Scientist: The target is a DUF6475 domain-containing protein from Desulfovibrionaceae: MDWNNIAERDVFLKRFLGLCELFGVAADEFKTELYFRALSGFSAQEVVRGIDRAVTQCRFFPKPVELLELIQGCPEDIAEVEAGKVVEAVKRVGSWKSVVFDDAVTAAVVEQGFGGWVKLCSDMTARDEKWFRKDFCRLYVSFARQNVRVTGALAGQAAIANNAHCNKYLEPVALVGNAQKAQAIFAAGSKGQGTPIAMLAGNVSKKLAVEALDG

The starting nanobody, numbered sequentially, is: QVQLVESGGGLVQAGGSLRLSCAASGRTFSSFSMAWFRQAPGKEREFVAAVDRDGSTHYADSVKGRFTISRDNAKNTVFLQMNSLKPEDTAVYYCAAEGIDPDSPDGYLKTYWGQGTQVTVSS

The predicted pose of the binder on its target:
């Protein structure tokens, strides 16, 4: 959220002042500004949802850290959701296509914790899924707290073959999770590689909104 | 279990063409992504081309514009049309299938390989 964005500020103020009234807490300008700064790393919609959760989940007016938890969720809970996304992606996408998750911490765990997308797909079995979920969650919480992130696509076998011969083209990628968030993570990684998304060749997955790319 | 049998390899002069076929046994061909890999003596196996369940295709840059992968789900067959062949295309070509085998009790991703077919491109 940006304080200079009047629409975002008004959305925040309506919800925050309503929360103050509900809990019988005086809303002064200084307190309001401190709460806004503490939450400025999130979208107005995310902050509104967090404040709405506080209405039903808090006994007392929430401190900034309590609102942060209501917005973000507990890293341990997020890790379990993200582990499920990875298992599903192994089954639905496979190792030949590249993949982009809608969570840069998830990408970091796959790349740095499990040796990359191809190796993860090769090593995972139904027998080992329970062990994978446990190890993934442990690493996810650690990487999230240390702010370890990976952007761009996690390379599949086709992308590895193309990078070995020419760095001119990127393979189409499968987006996993929220398509807009995954696309942003893909674009952030592409800036350092010099190849525009519009130059991707071949077909794109059902989850990929890259129809504007000329193949 | 899925069994893959390649055919259509052989000796061809540079600039020539070959069509490789891979016949798949089993009742779930349409649920697998199909690919061709190749391996020259003393080198690592490398990806050549893939066709997904939805018909989407992917190619290594070294073969783009020269090779075409296709599949016929009614015949449980995948094809690799190889045009404008070069001596560096000389290798054993392997058919591969990747997907969830419904006959497997774990319901997990599996990869199956054929025995390979030799392609030799002479100068």
């Amino acid at each position: 959220m940006d304080w200079n964005n009047i629409a975002e500020r008004d959305v925040f103020l309506k919800r925050f002042l309503g929360l103050c009234e509900l809990f019988g807490v005086a809303a002064d300008e200084f307190k309001t500004e401190l709460y806004f700064r503490a939450l400025s790393g999130f979208s107005a919609q995310e902050v509104v949802r967090g404040i709405d959760r506080a209405v039903t989940q808090c006994r007392f007016f929430p401190k900034p850290v309590e609102l942060l938890e209501l917005i973000q969720g507990c890293p341990e809970d997020i890790a379990e959701v993200e582990a499920g996304k990875v298992v599903e992606a192994v089954k639905r996408v496979g190792s030949w296509k590249s993949v982009v998750f809608d969570d840069a911490v998830t990408a970091a765990v796959v790349e740095q914790g499990f040796g990359g997308w191809v190796k993860l797909c090769s090593d995972m079995t139904a027998r080992d899924e329970k062990w994978f979920r446990k190890d993934f969650c442990r690493l996810y919480v650690s990487f999230a707290r240390q702010n370890v992130r990976v952007t761009g696509a996690l390379a599949g076998q086709a992308a590895i073959a193309n990078n070995a011969h020419c760095n001119k083209y990127l393979e189409p990628v499968a987006l996993v999770g929220n398509a807009q968030k995954a696309q942003a993570i893909f674009a952030a990684g592409s800036k350092g590689q010099g190849t525009p998304i519009a130059m991707l060749a071949g077909n794109v997955s059902k989850k990929l909104a890259v129809e504007a790319l000329d193949g | 279990q899925v069994q893959l049998v390649e055919s259509g390899g052989g000796l061809v002069q540079a600039g020539g063409s070959l069509r490789l076929s891979c016949a798949a046994s089993g009742r779930t061909f349409s649920s697998f992504s199909m690919a061709w890999f190749r391996q020259a003596p003393g080198k690592e196996r490398e990806f050549v081309a893939a066709v997904d369940r939805d018909g989407s295709t992917h190619y290594a840059d070294s073969v783009k514009g020269r090779f075409t992968i296709s599949r016929d789900n009614a015949k449980n067959t995948v094809f690799l049309q190889m045009n404008s062949l070069k001596p560096e295309d000389t290798a054993v070509y392997y058919c591969a299938a990747e997907g969830i085998d419904p006959d497997s009790p774990d319901g997990y991703l599996k990869t199956y390989w054929g025995q390979g077919t030799q392609v030799t491109v002479s100068s």

Colleague: Nothing here is measured; all structures and effects on binding are model predictions.

Scientist: What does S33N+I100M do to the binder?

Colleague: It is expected to make little difference, so the start remains the running best. In CDR1, Asn33 rests against the target's Trp96 as serine did. In CDR3, Met100 gives up isoleucine's contact with target Lys91, apparently at little cost.

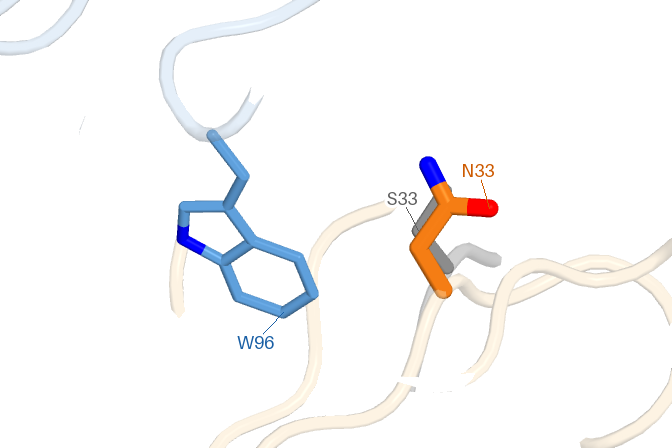
S33N beside target Trp96, with the old side chain gray, the new one orange and target residues blue. Each close-up shows one of several predicted models, with close polar atoms joined by dashes; some don't hold up in repeat predictions, and the text doesn't count them.

Scientist: And H58W+E98M?

Colleague: That is expected to hurt badly, leaving no reliable pose. His58 in CDR2 lay against target Lys97, while Glu98 in CDR3 hydrogen-bonded to target Ser95. Methionine cannot replace those polar bonds and tryptophan may be too bulky, but either replacement could be responsible.

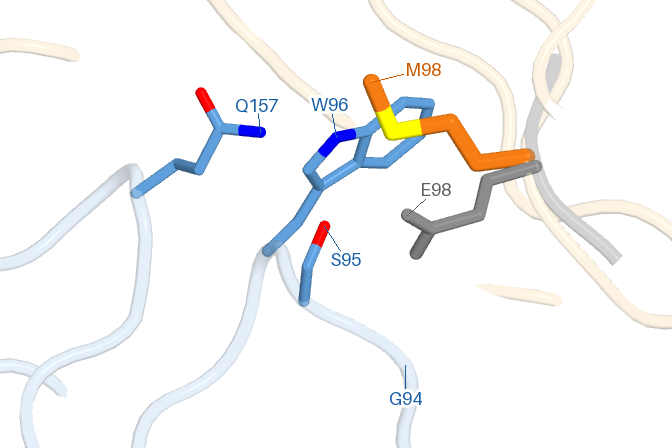
E98M laid onto the earlier pose, near target Gly94, Ser95 and Trp96.

Scientist: How does S56N+Y108L fare?

Colleague: It too is expected to hurt greatly, and the binder's placement becomes uncertain. Ser56 in CDR2 had no stable contact, whereas Tyr108 in CDR3 covered target Lys91, Met124, Thr125 and Ala126. I suspect the smaller, wholly nonpolar leucine suits that patch poorly.

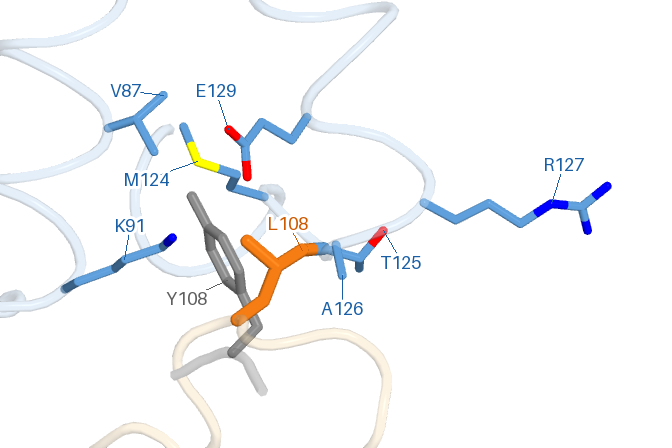
Y108L near target Lys91, Met124, Thr125 and Ala126.

Scientist: What about D106S+Y108H?

Colleague: The pair is expected to hurt severely, again without a dependable pose. Asp106 in CDR3 only grazed target Ala126, so Tyr108 had more contacts to lose. Histidine's smaller ring may not cover them, though the serine could also matter.

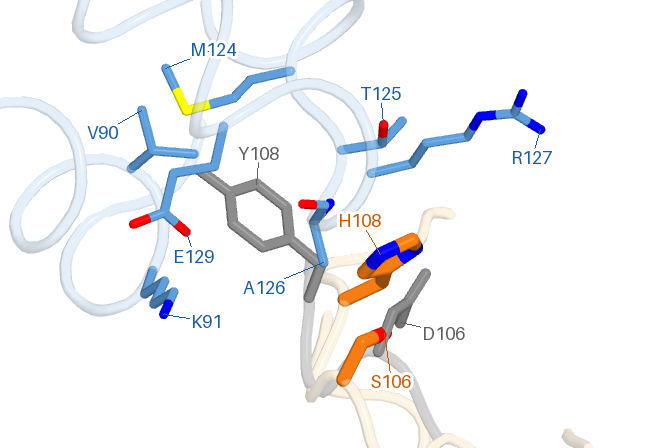
Y108H+D106S laid onto the earlier pose, near target Lys91, Thr125 and Ala126.

Scientist: What happens with S56G+H58F?

Colleague: This is expected to help, and becomes the running best. Position 56 still has no lasting contact. Phe58 keeps histidine's contact with target Lys97 and adds Trp96, Ala158 and Pro172. A nonpolar ring plausibly suits these largely hydrophobic neighbours, although the glycine may contribute.

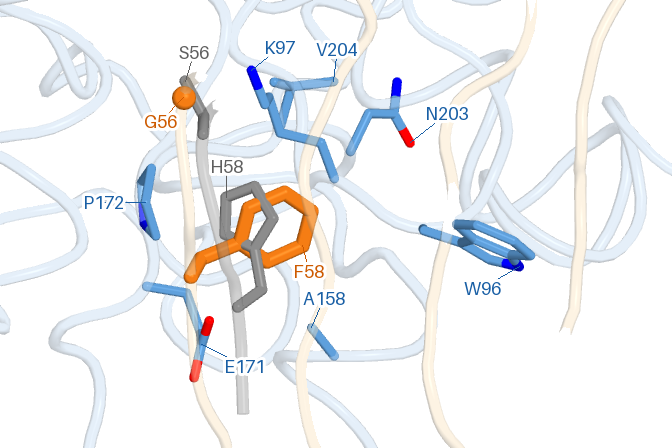
H58F+S56G with target Trp96, Lys97, Ala158 and Pro172.

Scientist: Building on that, I100V+L109F?

Colleague: It is expected to help as well, and both replacements carry forward. Val100 still meets target Lys91. In CDR3, Phe109 retains leucine's contacts with target Val90, Gly94 and Cys121 and adds Lys91 and Thr125, perhaps filling the space between helices better. The binder also gains hydrogen bonds from Glu98 to the target's Trp96 backbone and from the Gly107 backbone to Lys91, while its Tyr108 leaves Met124 and Thr125.

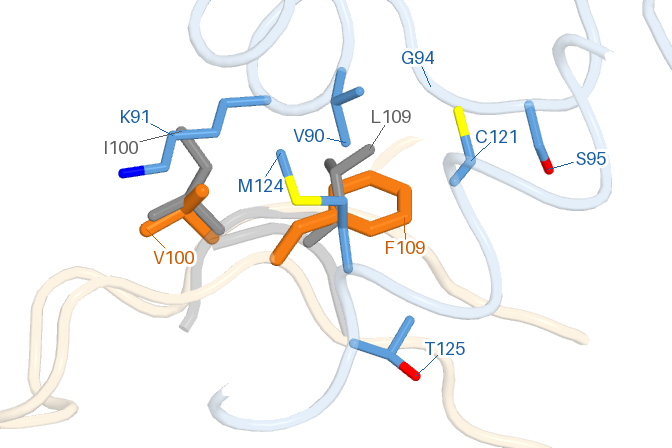
L109F+I100V near target Val90, Lys91, Cys121 and Thr125, with the old binder laid onto the new pose.

Scientist: What comes of G56Y+Y108Q?

Colleague: Together they are expected to help, giving a new running best. Tyr56 reaches target Pro172, where glycine offered nothing. Tyr108 had come to rest on target Glu129; Gln108 instead hydrogen-bonds to the backbone of target Met124, Thr125 and Arg127. A flexible amide seems well matched to exposed backbone where a helix ends, but the credit cannot be divided.

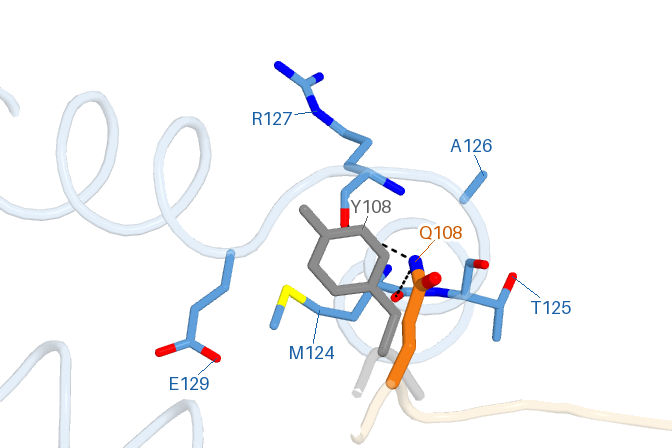
Y108Q beside target Met124, Thr125, Arg127 and Glu129.

Scientist: How about S33D+E98Q?

Colleague: No real change is expected, so neither is kept. Asp33 stays against target Trp96. Gln98 preserves glutamate's hydrogen bonds to target Ser95, though not the one to the Trp96 backbone. That suggests length and hydrogen bonding matter more here than charge.

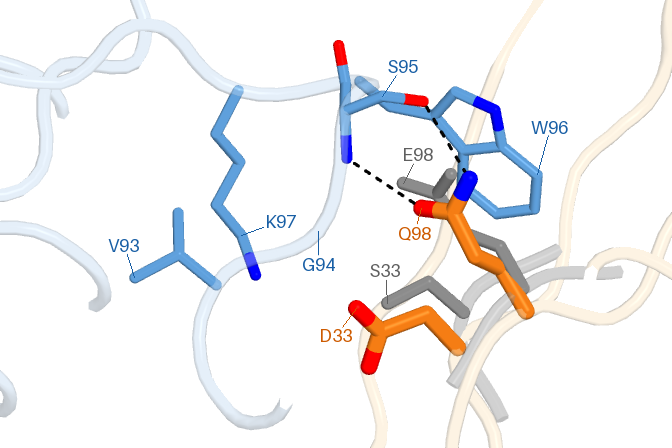
E98Q+S33D beside target Gly94, Ser95 and Trp96.

Scientist: And Y59H+E98D?

Colleague: Those are expected to hurt a great deal, with no trustworthy pose. Tyr59 in CDR2 merely brushed target Asn162. Asp98 keeps the charge but is one carbon shorter, so it may fail to reach the target's Ser95 and Trp96 backbone, though His59 cannot be ruled out.

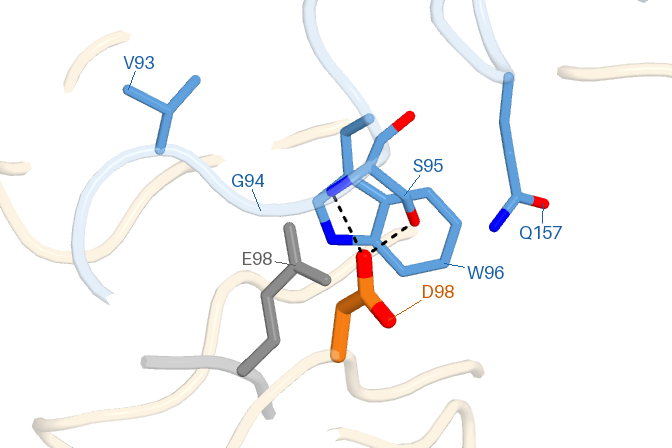
E98D near target Gly94, Ser95 and Trp96.

Scientist: What does K110Q+T111V do?

Colleague: It is expected neither to help nor to hurt, and the running best stands. Both CDR3 positions skimmed target Thr125. Gln110 still does, and Val111 now packs against it, but this extra contact seems to count for little.

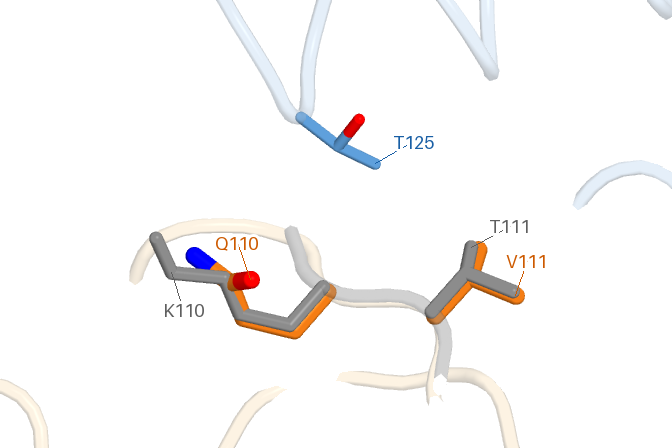
T111V+K110Q beside target Thr125.

Scientist: What about Q108N+F109L?

Colleague: This one is expected to hurt, so it is dropped. Asn108 loses all of glutamine's hydrogen bonds to the target backbone. Leu109 keeps target Val90 and Gly94 but lets go of Cys121 and Thr125. Both side chains probably fall short of their partners.

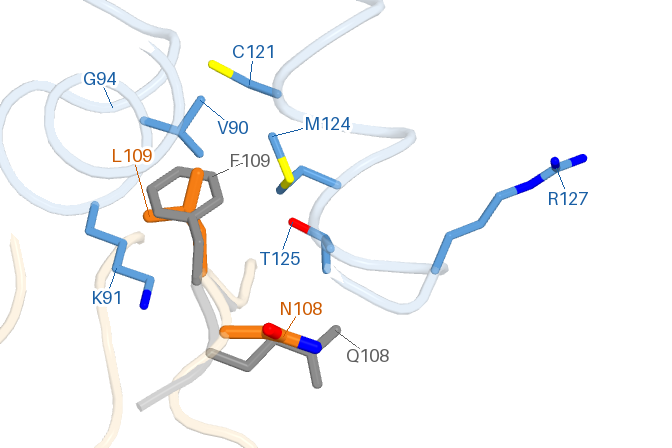
F109L+Q108N with target Val90, Cys121, Met124, Thr125 and Arg127.

Scientist: How does F29I+S33D compare?

Colleague: It is expected to perform about the same, and is not adopted. Neither phenylalanine nor isoleucine at CDR1 position 29 engages the target consistently. Asp33 again touches target Trp96 as serine does, so that position appears tolerant of small polar residues.

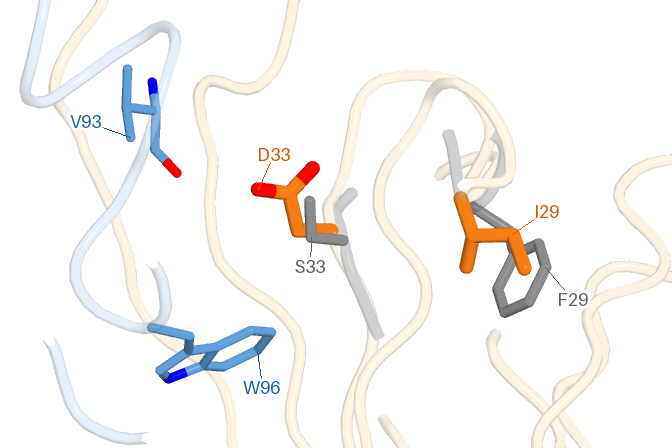
S33D+F29I near target Val93 and Trp96.

Scientist: And S33D+V100Y?

Colleague: That combination is expected to hurt heavily. Asp33 and Tyr100 still meet target Trp96 and Lys91 respectively, but the pose shifts. Despite some new contacts, the binder's framework residues Phe37 and Phe47 lose target Gln157, and Phe47 also loses Ala158. Since S33D appeared harmless in other pairings, the bulky tyrosine is the likelier cause.

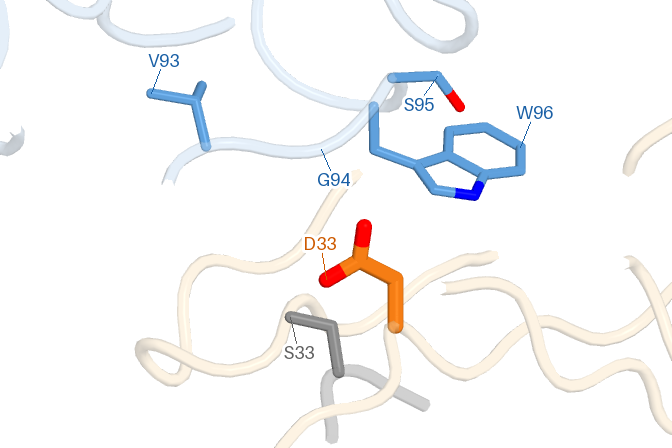
S33D near target Gly94, Ser95 and Trp96.

Scientist: What happens with V100Y+F109M?

Colleague: It is expected to hurt sharply. Tyr100 stays on target Lys91, while Met109 touches Val90 and Lys91 but loses the ring's contacts with Gly94, Cys121 and Thr125. The binder's Glu98 and Gly107 each lose a hydrogen bond, and its Arg53 nears the like-charged target Arg92. Crowding at 100 and poorer filling at 109 could both contribute.

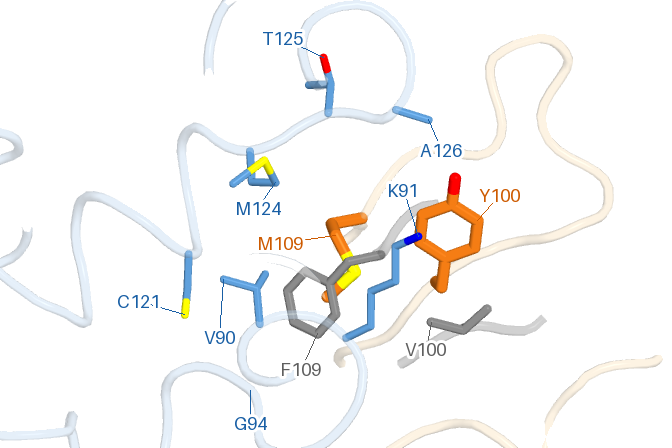
F109M+V100Y with target Val90, Lys91, Gly94, Cys121 and Thr125.

Scientist: What about D52L+G107S?

Colleague: These are expected to hurt, and are not kept. Asp52 in CDR2 formed a salt bridge with target Lys97, which uncharged leucine only grazes. Ser107 retains glycine's backbone hydrogen bond to target Lys91, so the lost charge pair is the more probable explanation.

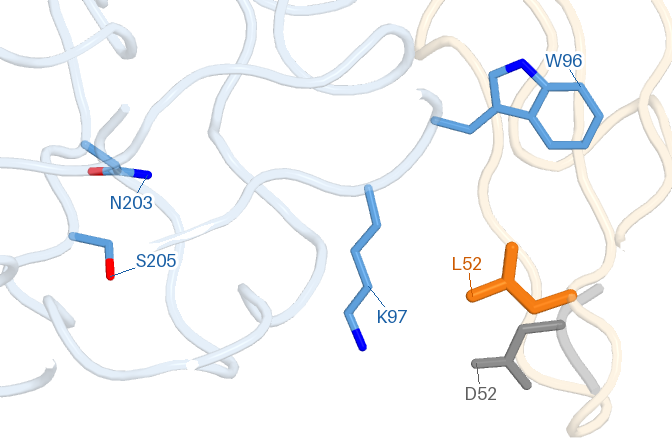
D52L beside target Trp96 and Lys97.

Scientist: And A50N+D54L, both in CDR2?

Colleague: They are expected to hurt by a wide margin. Asn50 touches target Trp96 as alanine did, but the binder's Phe58 loses that contact. Leu54 just brushes target Glu211, where aspartate had no regular partner. A larger polar group may disturb packing around the tryptophan, though the contacts do not fully explain so large a loss.

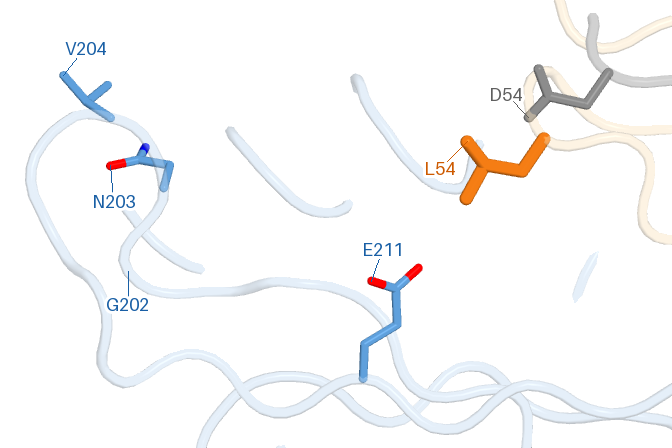
D54L near target Asn203, Val204 and Glu211.

Scientist: Which design is best overall?

Colleague: The one carrying S56Y+H58F+I100V+Y108Q+L109F. It is expected to bind far better than the start, and its interface is confidently predicted: QVQLVESGGGLVQAGGSLRLSCAASGRTFSSFSMAWFRQAPGKEREFVAAVDRDGYTFYADSVKGRFTISRDNAKNTVFLQMNSLKPEDTAVYYCAAEGVDPDSPDGQFKTYWGQGTQVTVSS

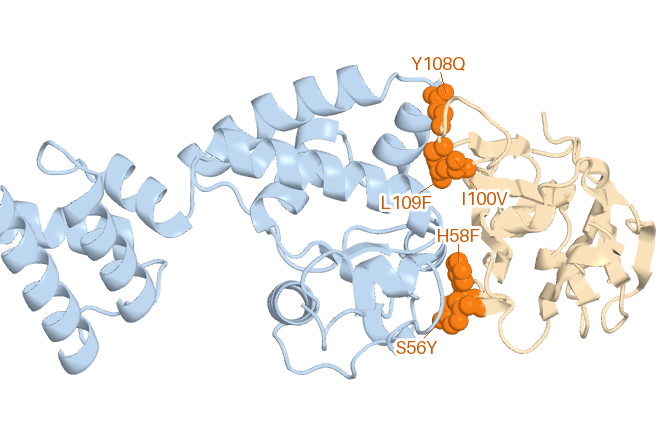
The final complex, with the target pale blue, the binder pale orange and side chains that differ from the start as orange spheres.

Scientist: So what does this target want from a binder?

Colleague: The predictions favor enclosing target Trp96 with small binder residues, Ser33, Ala35, Ala50 and Ala96, and the rings of Phe37 and Phe58. Binder Phe47 covers target Gln157, Ala158 and Ala161, and Tyr56 meets Pro172. Against the target's Val90, Cys121 and Thr125, they favor phenylalanine at 109, with a compact valine at 100 beside Lys91.

The polar contacts appear to need the right charge or reach: aspartate at 52 for target Lys97, glutamate or glutamine at 98 for Ser95, and glutamine at 108 for the backbone of Met124, Thr125 and Arg127.

They disfavor shortening 98 or 108, making 52, 98 or 108 nonpolar, putting tyrosine at 100, shrinking 109, and possibly enlarging 50 or putting tryptophan at 58. Because the replacements came in pairs, these individual preferences remain inferences.